Binding beside the tryptophan of a thioredoxin-like protein

A loop tryptophan, just ahead of a cysteine, marks the site addressed here on a thioredoxin-like fold domain-containing protein from Dyadobacter. The binder is a helical minibinder of 63 residues.

Target sequence: MISMVLVFLTNIFTPFSHELAAQSIPVVTRNVVAEKTKFIVFSGSDWCKSCIRFRKKVLSDPAFETFAKENLDVVVADFPQRIKLPKEVVEQNEALAEKYNPKGVFPNLVLISPNGSHSEIIEYSNQTPQEFVNELKNYLQRLNE

Starting binder: SIFTEKEQLFIAQLIADEMMKILFALYDKYKNTDKELADEIADLIDQVNDLRGMAHYRYKKLQ

Folding the sequences together gives this model.
Amino acid sequence: MISMVLVFLTNIFTPFSHELAAQSIPVVTRNVVAEKTKFIVFSGSDWCKSCIRFRKKVLSDPAFETFAKENLDVVVADFPQRIKLPKEVVEQNEALAEKYNPKGVFPNLVLISPNGSHSEIIEYSNQTPQEFVNELKNYLQRLNE
Amino acid sequence: SIFTEKEQLFIAQLIADEMMKILFALYDKYKNTDKELADEIADLIDQVNDLRGMAHYRYKKLQ
Repeated sequence: MISMVLVFLTNIFTPFSHELAAQSIPVVTRNVVAEKTKFIVFSGSDWCKSCIRFRKKVLSDPAFETFAKENLDVVVADFPQRIKLPKEVVEQNEALAEKYNPKGVFPNLVLISPNGSHSEIIEYSNQTPQEFVNELKNYLQRLNE
Repeated sequence: SIFTEKEQLFIAQLIADEMMKILFALYDKYKNTDKELADEIADLIDQVNDLRGMAHYRYKKLQ
């Protein structure tokens, strides 16, 4: 029963912090246990060879894992064609794809700012893990502006 | 084109299926005699397979 609603609500809760006594203190919340930049991976886990390669070569590499722990909230939105997922997971993934992957590209890699106001698409073209992390760093700088 | 988008996506899946049969045969032919070519054929097989999966995804969304 406690469920996927929390993912949606956390995006709405970005401005809230206990350290903020007043109702309109928007700036401080981005410094305290703030929500990280979201990194959404649109994947086809049981059919998409390039998605599987990205997962194996980048997502599981220590350079990416270290960077992601400090800087990203990683969400894998999976669209299998043989495996069945729970209905609420399917609905959540479809809602994300409608907003951030309307063209149906796989893999599609999307960075979303902590407050949800900006997004960027990152292309996977067989970069090394470190090259990919360096590209993420550049995008994070732009999303913060 | 005389085909609707849904028909194009269905046909693309059929074409991809036939392309993969041909590419697998070519891979088998060269895998022991020309590794560089065989590796390129294997990469193309993966790309065609992903195209088929994406065409299937879009086909299912057009109802």

Every structure and outcome here is computed, with a score of the modelled interface standing in for an assay.

The binder's second helix lies across the site. Its D46, N49 and D50 meet the target stretch from that tryptophan, W47, to S50, and its G53 and H56 meet target Q81. Binder M54, Y57 and R58 reach the target loop from K103 to F106. Each variant is made from, and compared with, the incumbent, the best design so far.

What does D46W do to the starting binder?

Prediction: The modelled interface deteriorates sharply. Binder D46 rests against target K49, whereas the tryptophan variant has no reliable placement on the target. The bulky ring may be hard to fit beside that lysine.

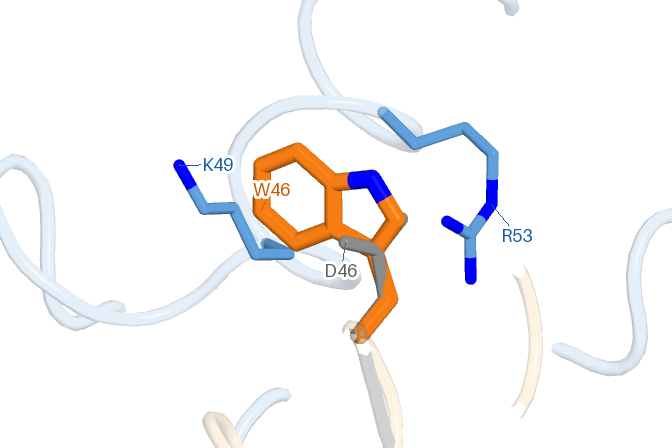
D46W overlaid on the incumbent's pose, with the old side chain gray, the new one orange, and target K49 and R53 blue. Throughout, dashed lines are the polar contacts of just the one model drawn; a bond that most other predictions lack is treated as absent in the text.

How does M54L fare?

Prediction: It is a poorer predicted binder. Binder M54 nestles against target W47, V105 and F106, while leucine keeps only F106. Both are hydrophobic, but the longer, unbranched methionine probably spans this patch better.

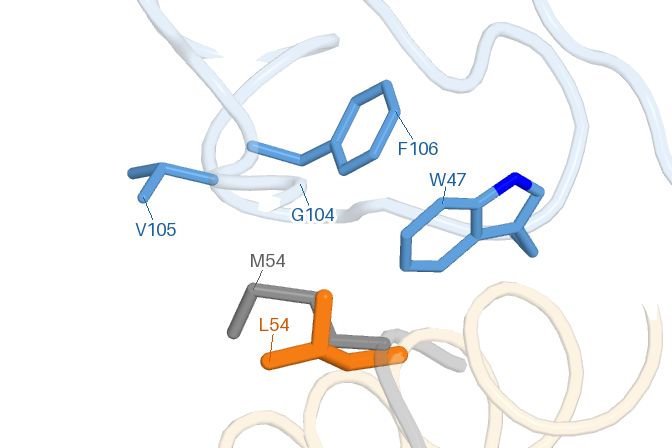
M54L with target W47, G104, V105 and F106.

What follows from L14I+F24K+T33I+V48A?

Prediction: The calculation strongly disfavors it. None of the original residues steadily touches the target, yet the variant cannot be placed with confidence, so contacts offer no explanation. Losing hydrophobic bulk at binder positions 24 and 48 might disturb the binder's own fold.

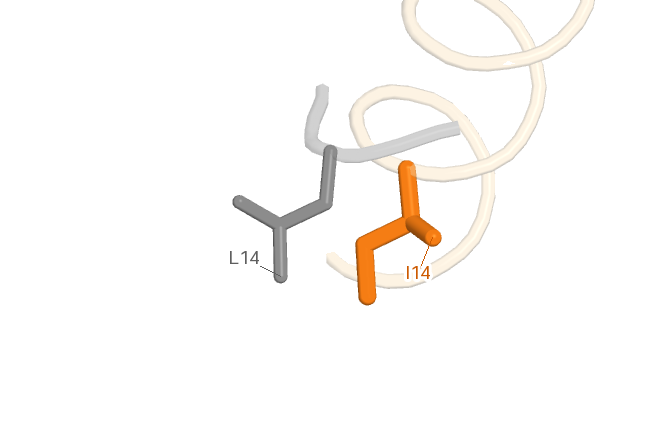
L14I, with no target residue near enough to draw.

What is the effect of D46N?

Prediction: The modelled interface improves, and this variant becomes the incumbent. Binder N46 lies against target K49 just as the aspartate does, so the contacts do not explain the gain. A negative charge is apparently unnecessary here, even beside a lysine.

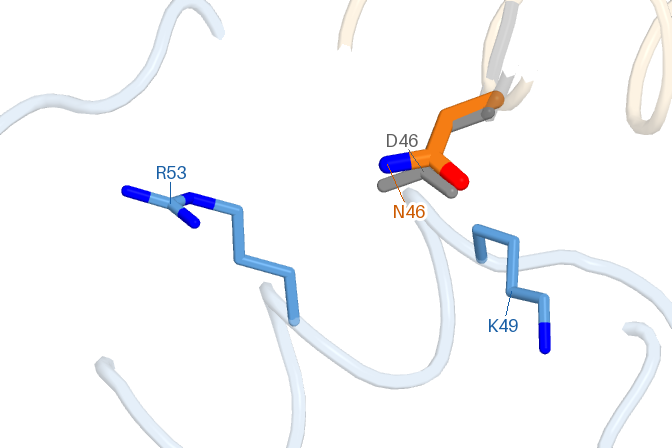
D46N with target K49 and R53.

How does D28Y+H56R compare with the incumbent?

Prediction: It is far inferior by the score. Binder H56 leans on target Q81, and binder D28, in the first helix, has no lasting target contact. The variant's binding mode is uncertain, and this pair alone cannot show which replacement is responsible.

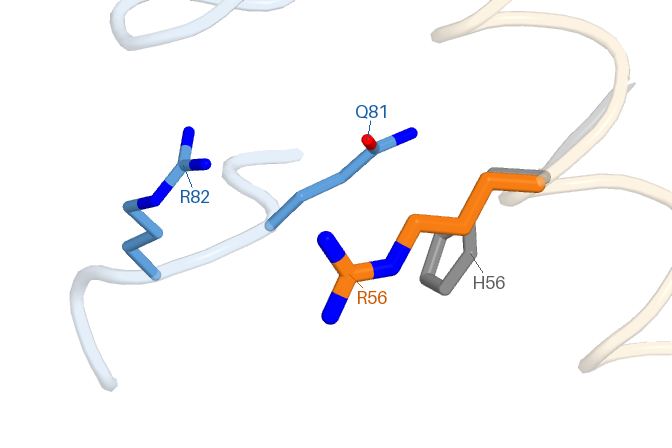
H56R overlaid on the incumbent's pose, with target Q81 and R82.

What happens with A25I+D43E?

Prediction: The variant is favored by the calculation, and both replacements are kept. Binder position 25 stays out of contact. Binder D43 has no steady partner, but E43 forms a salt bridge with target R53. Glutamate's extra methylene plausibly supplies the reach, although neither replacement is tested alone.

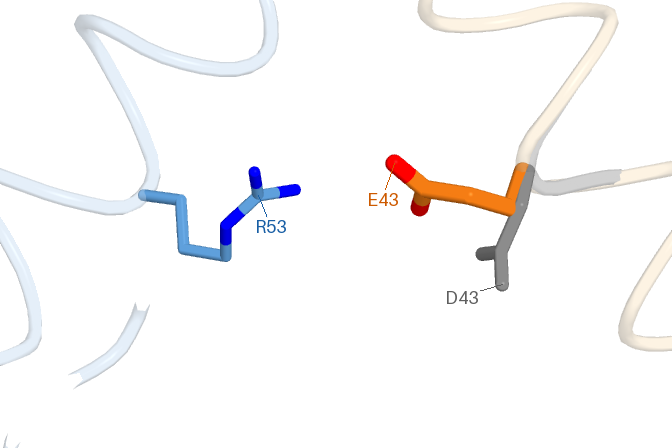
D43E with target R53.

Where does E43R+R58M stand?

Prediction: The predicted effect is strongly negative. In the incumbent, binder E43 pairs with target R53, and binder R58 hydrogen-bonds to the backbone of target K103. No dependable complex emerges for the variant. Arginine at 43 would face a like charge, and methionine's side chain cannot donate that hydrogen bond, so either may contribute.

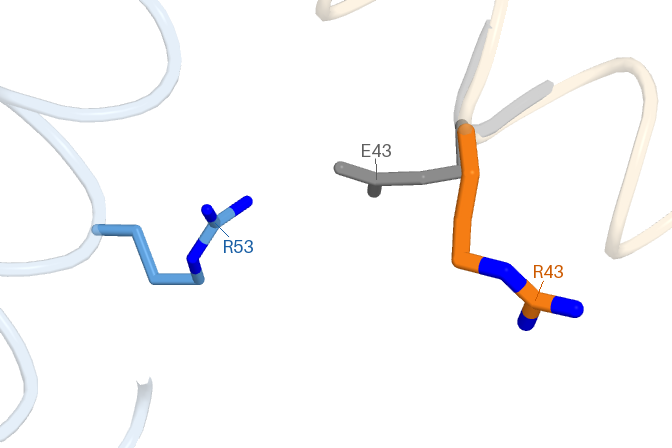
E43R overlaid on the incumbent's pose, with target R53.

What comes of N49D+D50Q+H56Q+K61A?

Prediction: This is a much poorer predicted binder, with no trustworthy pose. Binder N49 hydrogen-bonds to the backbone of target W47 and touches target K49. Binder D50 sits against target C48 and K49, bonding to the backbone of target K49 and S50 and to the serine side chain. Altering these polar groups may break that network, though the packing of H56 on target Q81 is also at stake. Binder K61 has no steady contact.

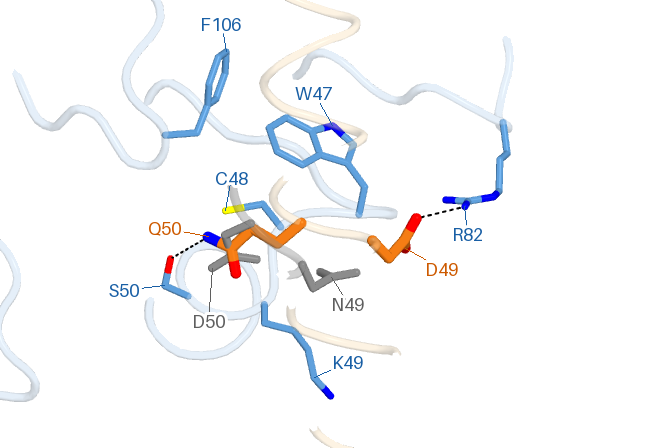
D50Q and N49D with target W47, C48, K49, S50, R82 and F106.

How does the interface respond to G53M?

Prediction: The modelled interface deteriorates greatly. The backbone of binder G53 hydrogen-bonds to target Q81, and with methionine the binder finds no convincing position. Glycine, lacking a side chain, probably permits a close approach that methionine obstructs.

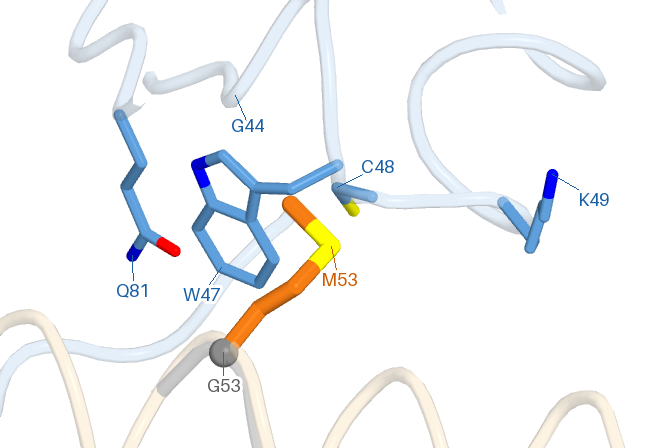
G53M overlaid on the incumbent's pose, with target G44, W47, C48, K49 and Q81.

What does N46D+N49L+Y57A+R58K do?

Prediction: It is heavily disfavored by the calculation, and its placement is unresolved. Binder position 46, beside target K49, reverts to aspartate, and leucine lacks the amide with which N49 can bond to target W47. Alanine removes the Y57 ring that covers target F79, G104 and F106, while lysine is shorter than the R58 that reaches target K103. The loss cannot be assigned to any one of these.

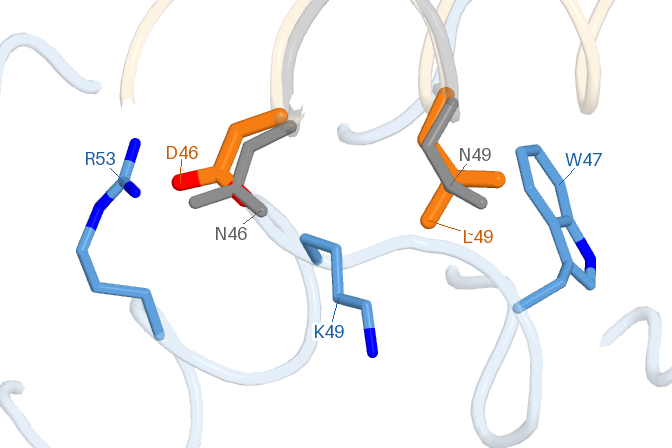
N49L and N46D overlaid on the incumbent's pose, with target W47, K49 and R53.

What is the result of D50G?

Prediction: The variant is far inferior by the score and has no reliable pose. Glycine removes the carboxylate that accepts hydrogen bonds from target K49 and S50, along with the packing against target C48. Backbone NH groups at the start of a helix are natural partners for aspartate, which suggests that binder D50 is an anchor.

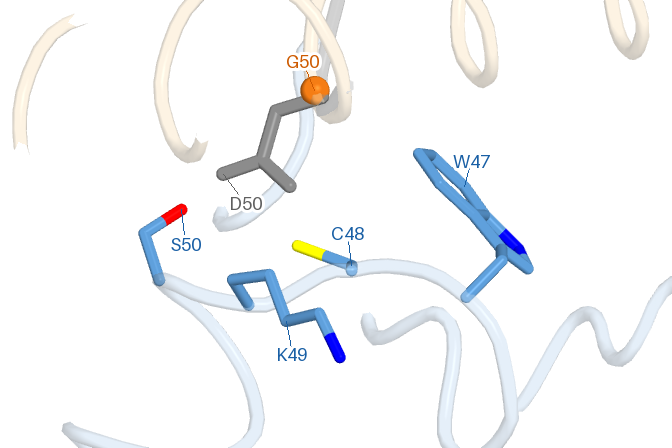
D50G overlaid on the incumbent's pose, with target W47, C48, K49 and S50.

How does K6E, in the binder's first helix, fare?

Prediction: The predicted effect is positive, and E6 joins the incumbent. Neither residue makes a persistent target contact, and elsewhere binder N49 stops packing against target K49. The contacts leave this gain unexplained.

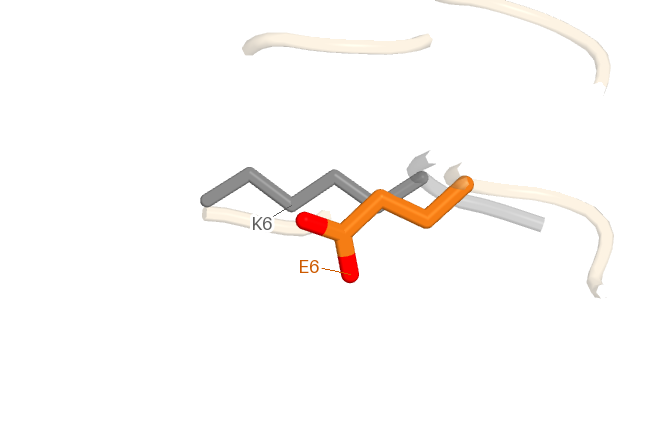
K6E, with no target residue close enough to show.

What follows from E43W+N46H+D50N+R58F?

Prediction: A much poorer predicted binder results, with no settled binding mode. The replacements remove the acid paired with target R53, alter the neighbor of target K49, neutralize binder D50, and remove the arginine bonded to the backbone of target K103 and G104. Several polar interactions probably suffer together.

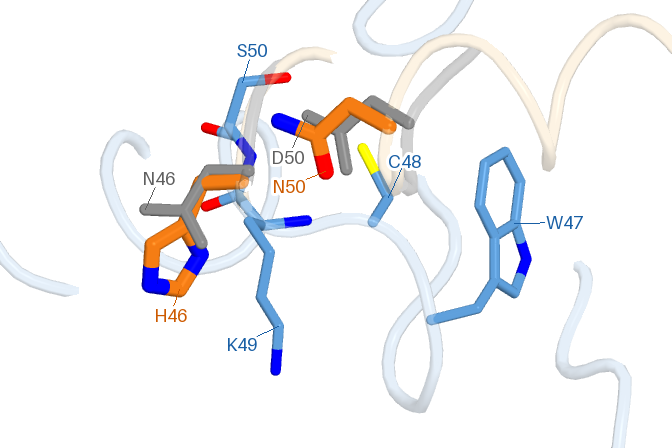
D50N and N46H overlaid on the incumbent's pose, with target W47, C48, K49 and S50.

What does H56R do by itself?

Prediction: The modelled interface deteriorates markedly. The binder adopts a different pose, in which R56 has no steady partner to replace the histidine's contact with target Q81. In this background, the longer, charged side chain seems not to support the original arrangement.

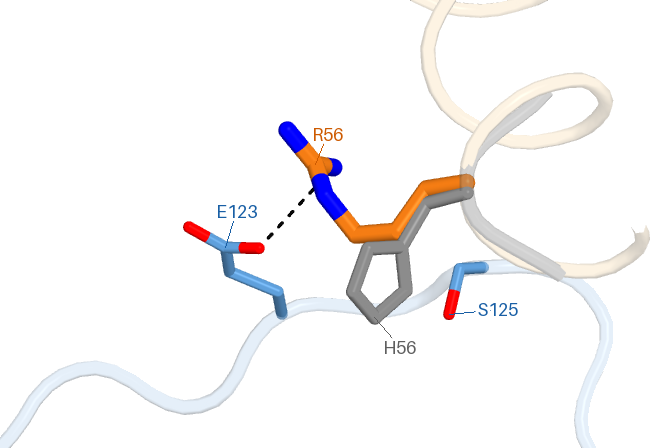
H56R with target E123 and S125, the incumbent laid onto the variant's pose.

How does D50S compare with the incumbent?

Prediction: The calculation disfavors it by a wide margin. The binder's new serine hydrogen-bonds to the backbone of target W47 and K49 but no longer to target S50, and the pose shifts. Binder E43 loses its salt bridge to target R53, N49 its bond to target W47, and M54 its contact with target V105. Aspartate thus appears to hold the helix in register.

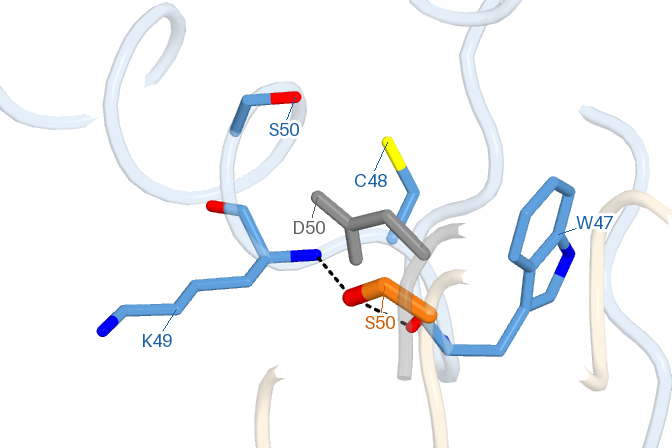
Binder D50S with target W47, C48, K49 and S50.

What happens with I45Y+L51E+R52Y+H56R?

Prediction: The variant is superior by the score, and all four replacements pass into the incumbent. Binder R56 lies against target Q81, as histidine does, and adds a hydrogen bond to it. Binder positions 45, 51 and 52 have no steady target contact before or after. Since H56R alone is strongly disfavored, its companions may help position the arginine or the helix, but their separate roles are unknown.

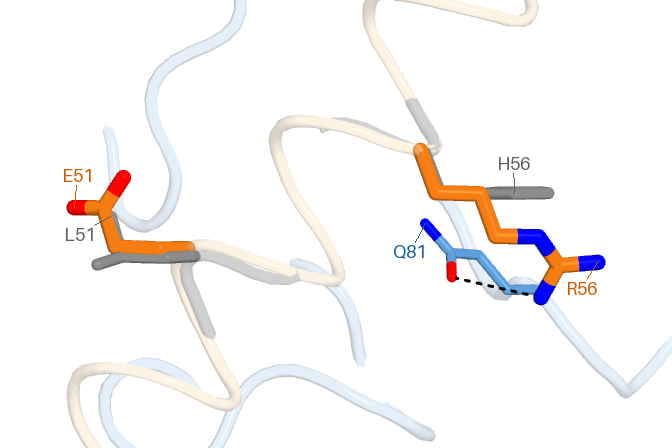
H56R and L51E with target Q81.

What is the effect of Y57W?

Prediction: It is a far poorer predicted binder. Tryptophan touches target F79, G104 and F106, as tyrosine does, so the partners alone do not explain the drop. The larger ring may fit less well, or the tyrosine hydroxyl may be missed.

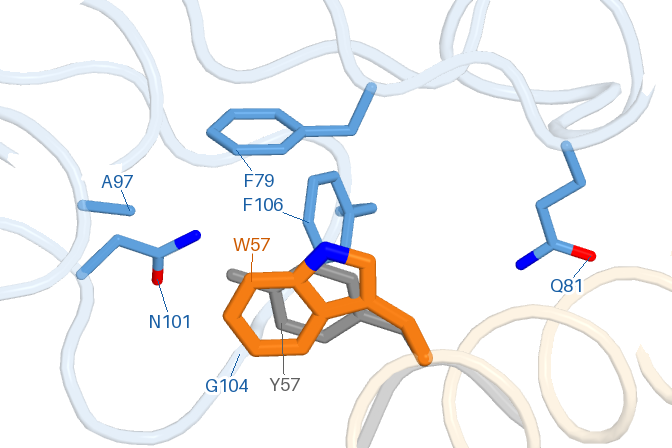
Y57W with target F79, Q81, A97, N101, G104 and F106.

Where does N46K+D50E+R56Y+K61D stand?

Prediction: The predicted effect is large and negative, and no credible pose is found. Lysine at binder position 46 would bring a like charge beside target K49, glutamate may overshoot the hydrogen bonds of D50, and tyrosine replaces the arginine bonded to target Q81. Binder K61 has no regular partner to lose. These effects cannot be separated.

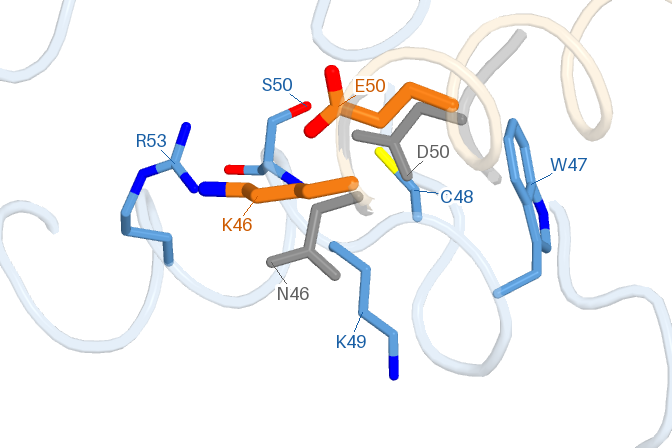
D50E and N46K overlaid on the incumbent's pose, with target W47, C48, K49, S50 and R53.

How does the interface respond to Y57F?

Prediction: The modelled interface deteriorates severely. Binder Y57 rests on target F79, G104 and F106, while the phenylalanine variant cannot be reliably placed. Only the hydroxyl differs, and tryptophan lacks it too, so it probably matters, although no hydrogen bond from it is seen.

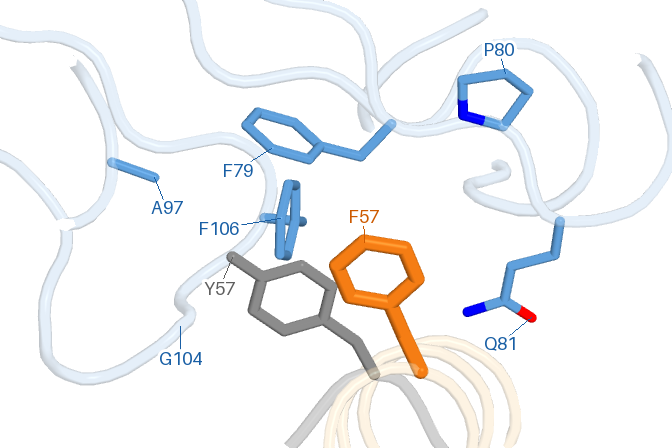
Y57F overlaid on the incumbent's pose, with target F79, P80, Q81, A97, G104 and F106.

The best design overall carries K6E+A25I+D43E+I45Y+D46N+L51E+R52Y+H56R. It is a far better predicted binder than the start, and its interface is modelled with confidence.

Final binder: SIFTEEEQLFIAQLIADEMMKILFILYDKYKNTDKELADEIAELYNQVNDEYGMARYRYKKLQ

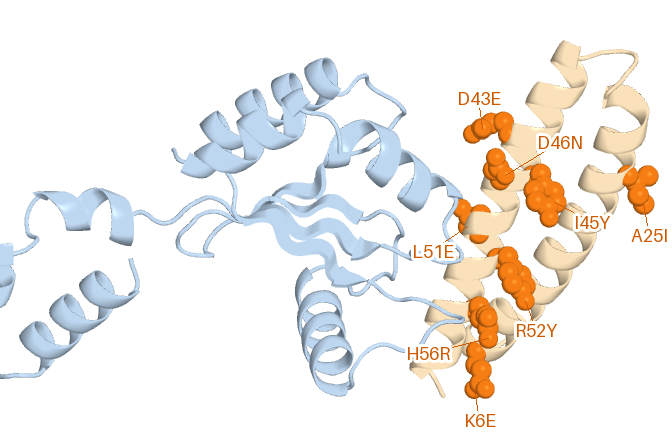
The whole final complex, with the target pale blue, the binder pale orange, and side chains that differ from the start as orange spheres.

Against this target, the predictions favor a helix built around binder D50, G53, M54 and Y57. Aspartate bonds to target K49 and S50, glycine offers its backbone to target Q81, methionine spans target W47, V105 and F106, and tyrosine covers target F79, G104 and F106. Every single replacement tried at these positions is disfavored, even the conservative M54L and Y57F.

Around that core, the predictions favor polar side chains, including asparagine over aspartate at binder position 46. Binder N49 and R58 bond to the target backbone, at W47 and at K103 and G104 respectively, though neither is varied alone. Glutamate at 43 can reach target R53, but that salt bridge is not among the final model's contacts. Arginine at 56 suits target Q81 only in the variant that also carries I45Y+L51E+R52Y. The changes to avoid, by these calculations, are bulk at binder positions 46 and 53, a smaller neutral residue at 50, leucine at 54, and a ring without the hydroxyl at 57.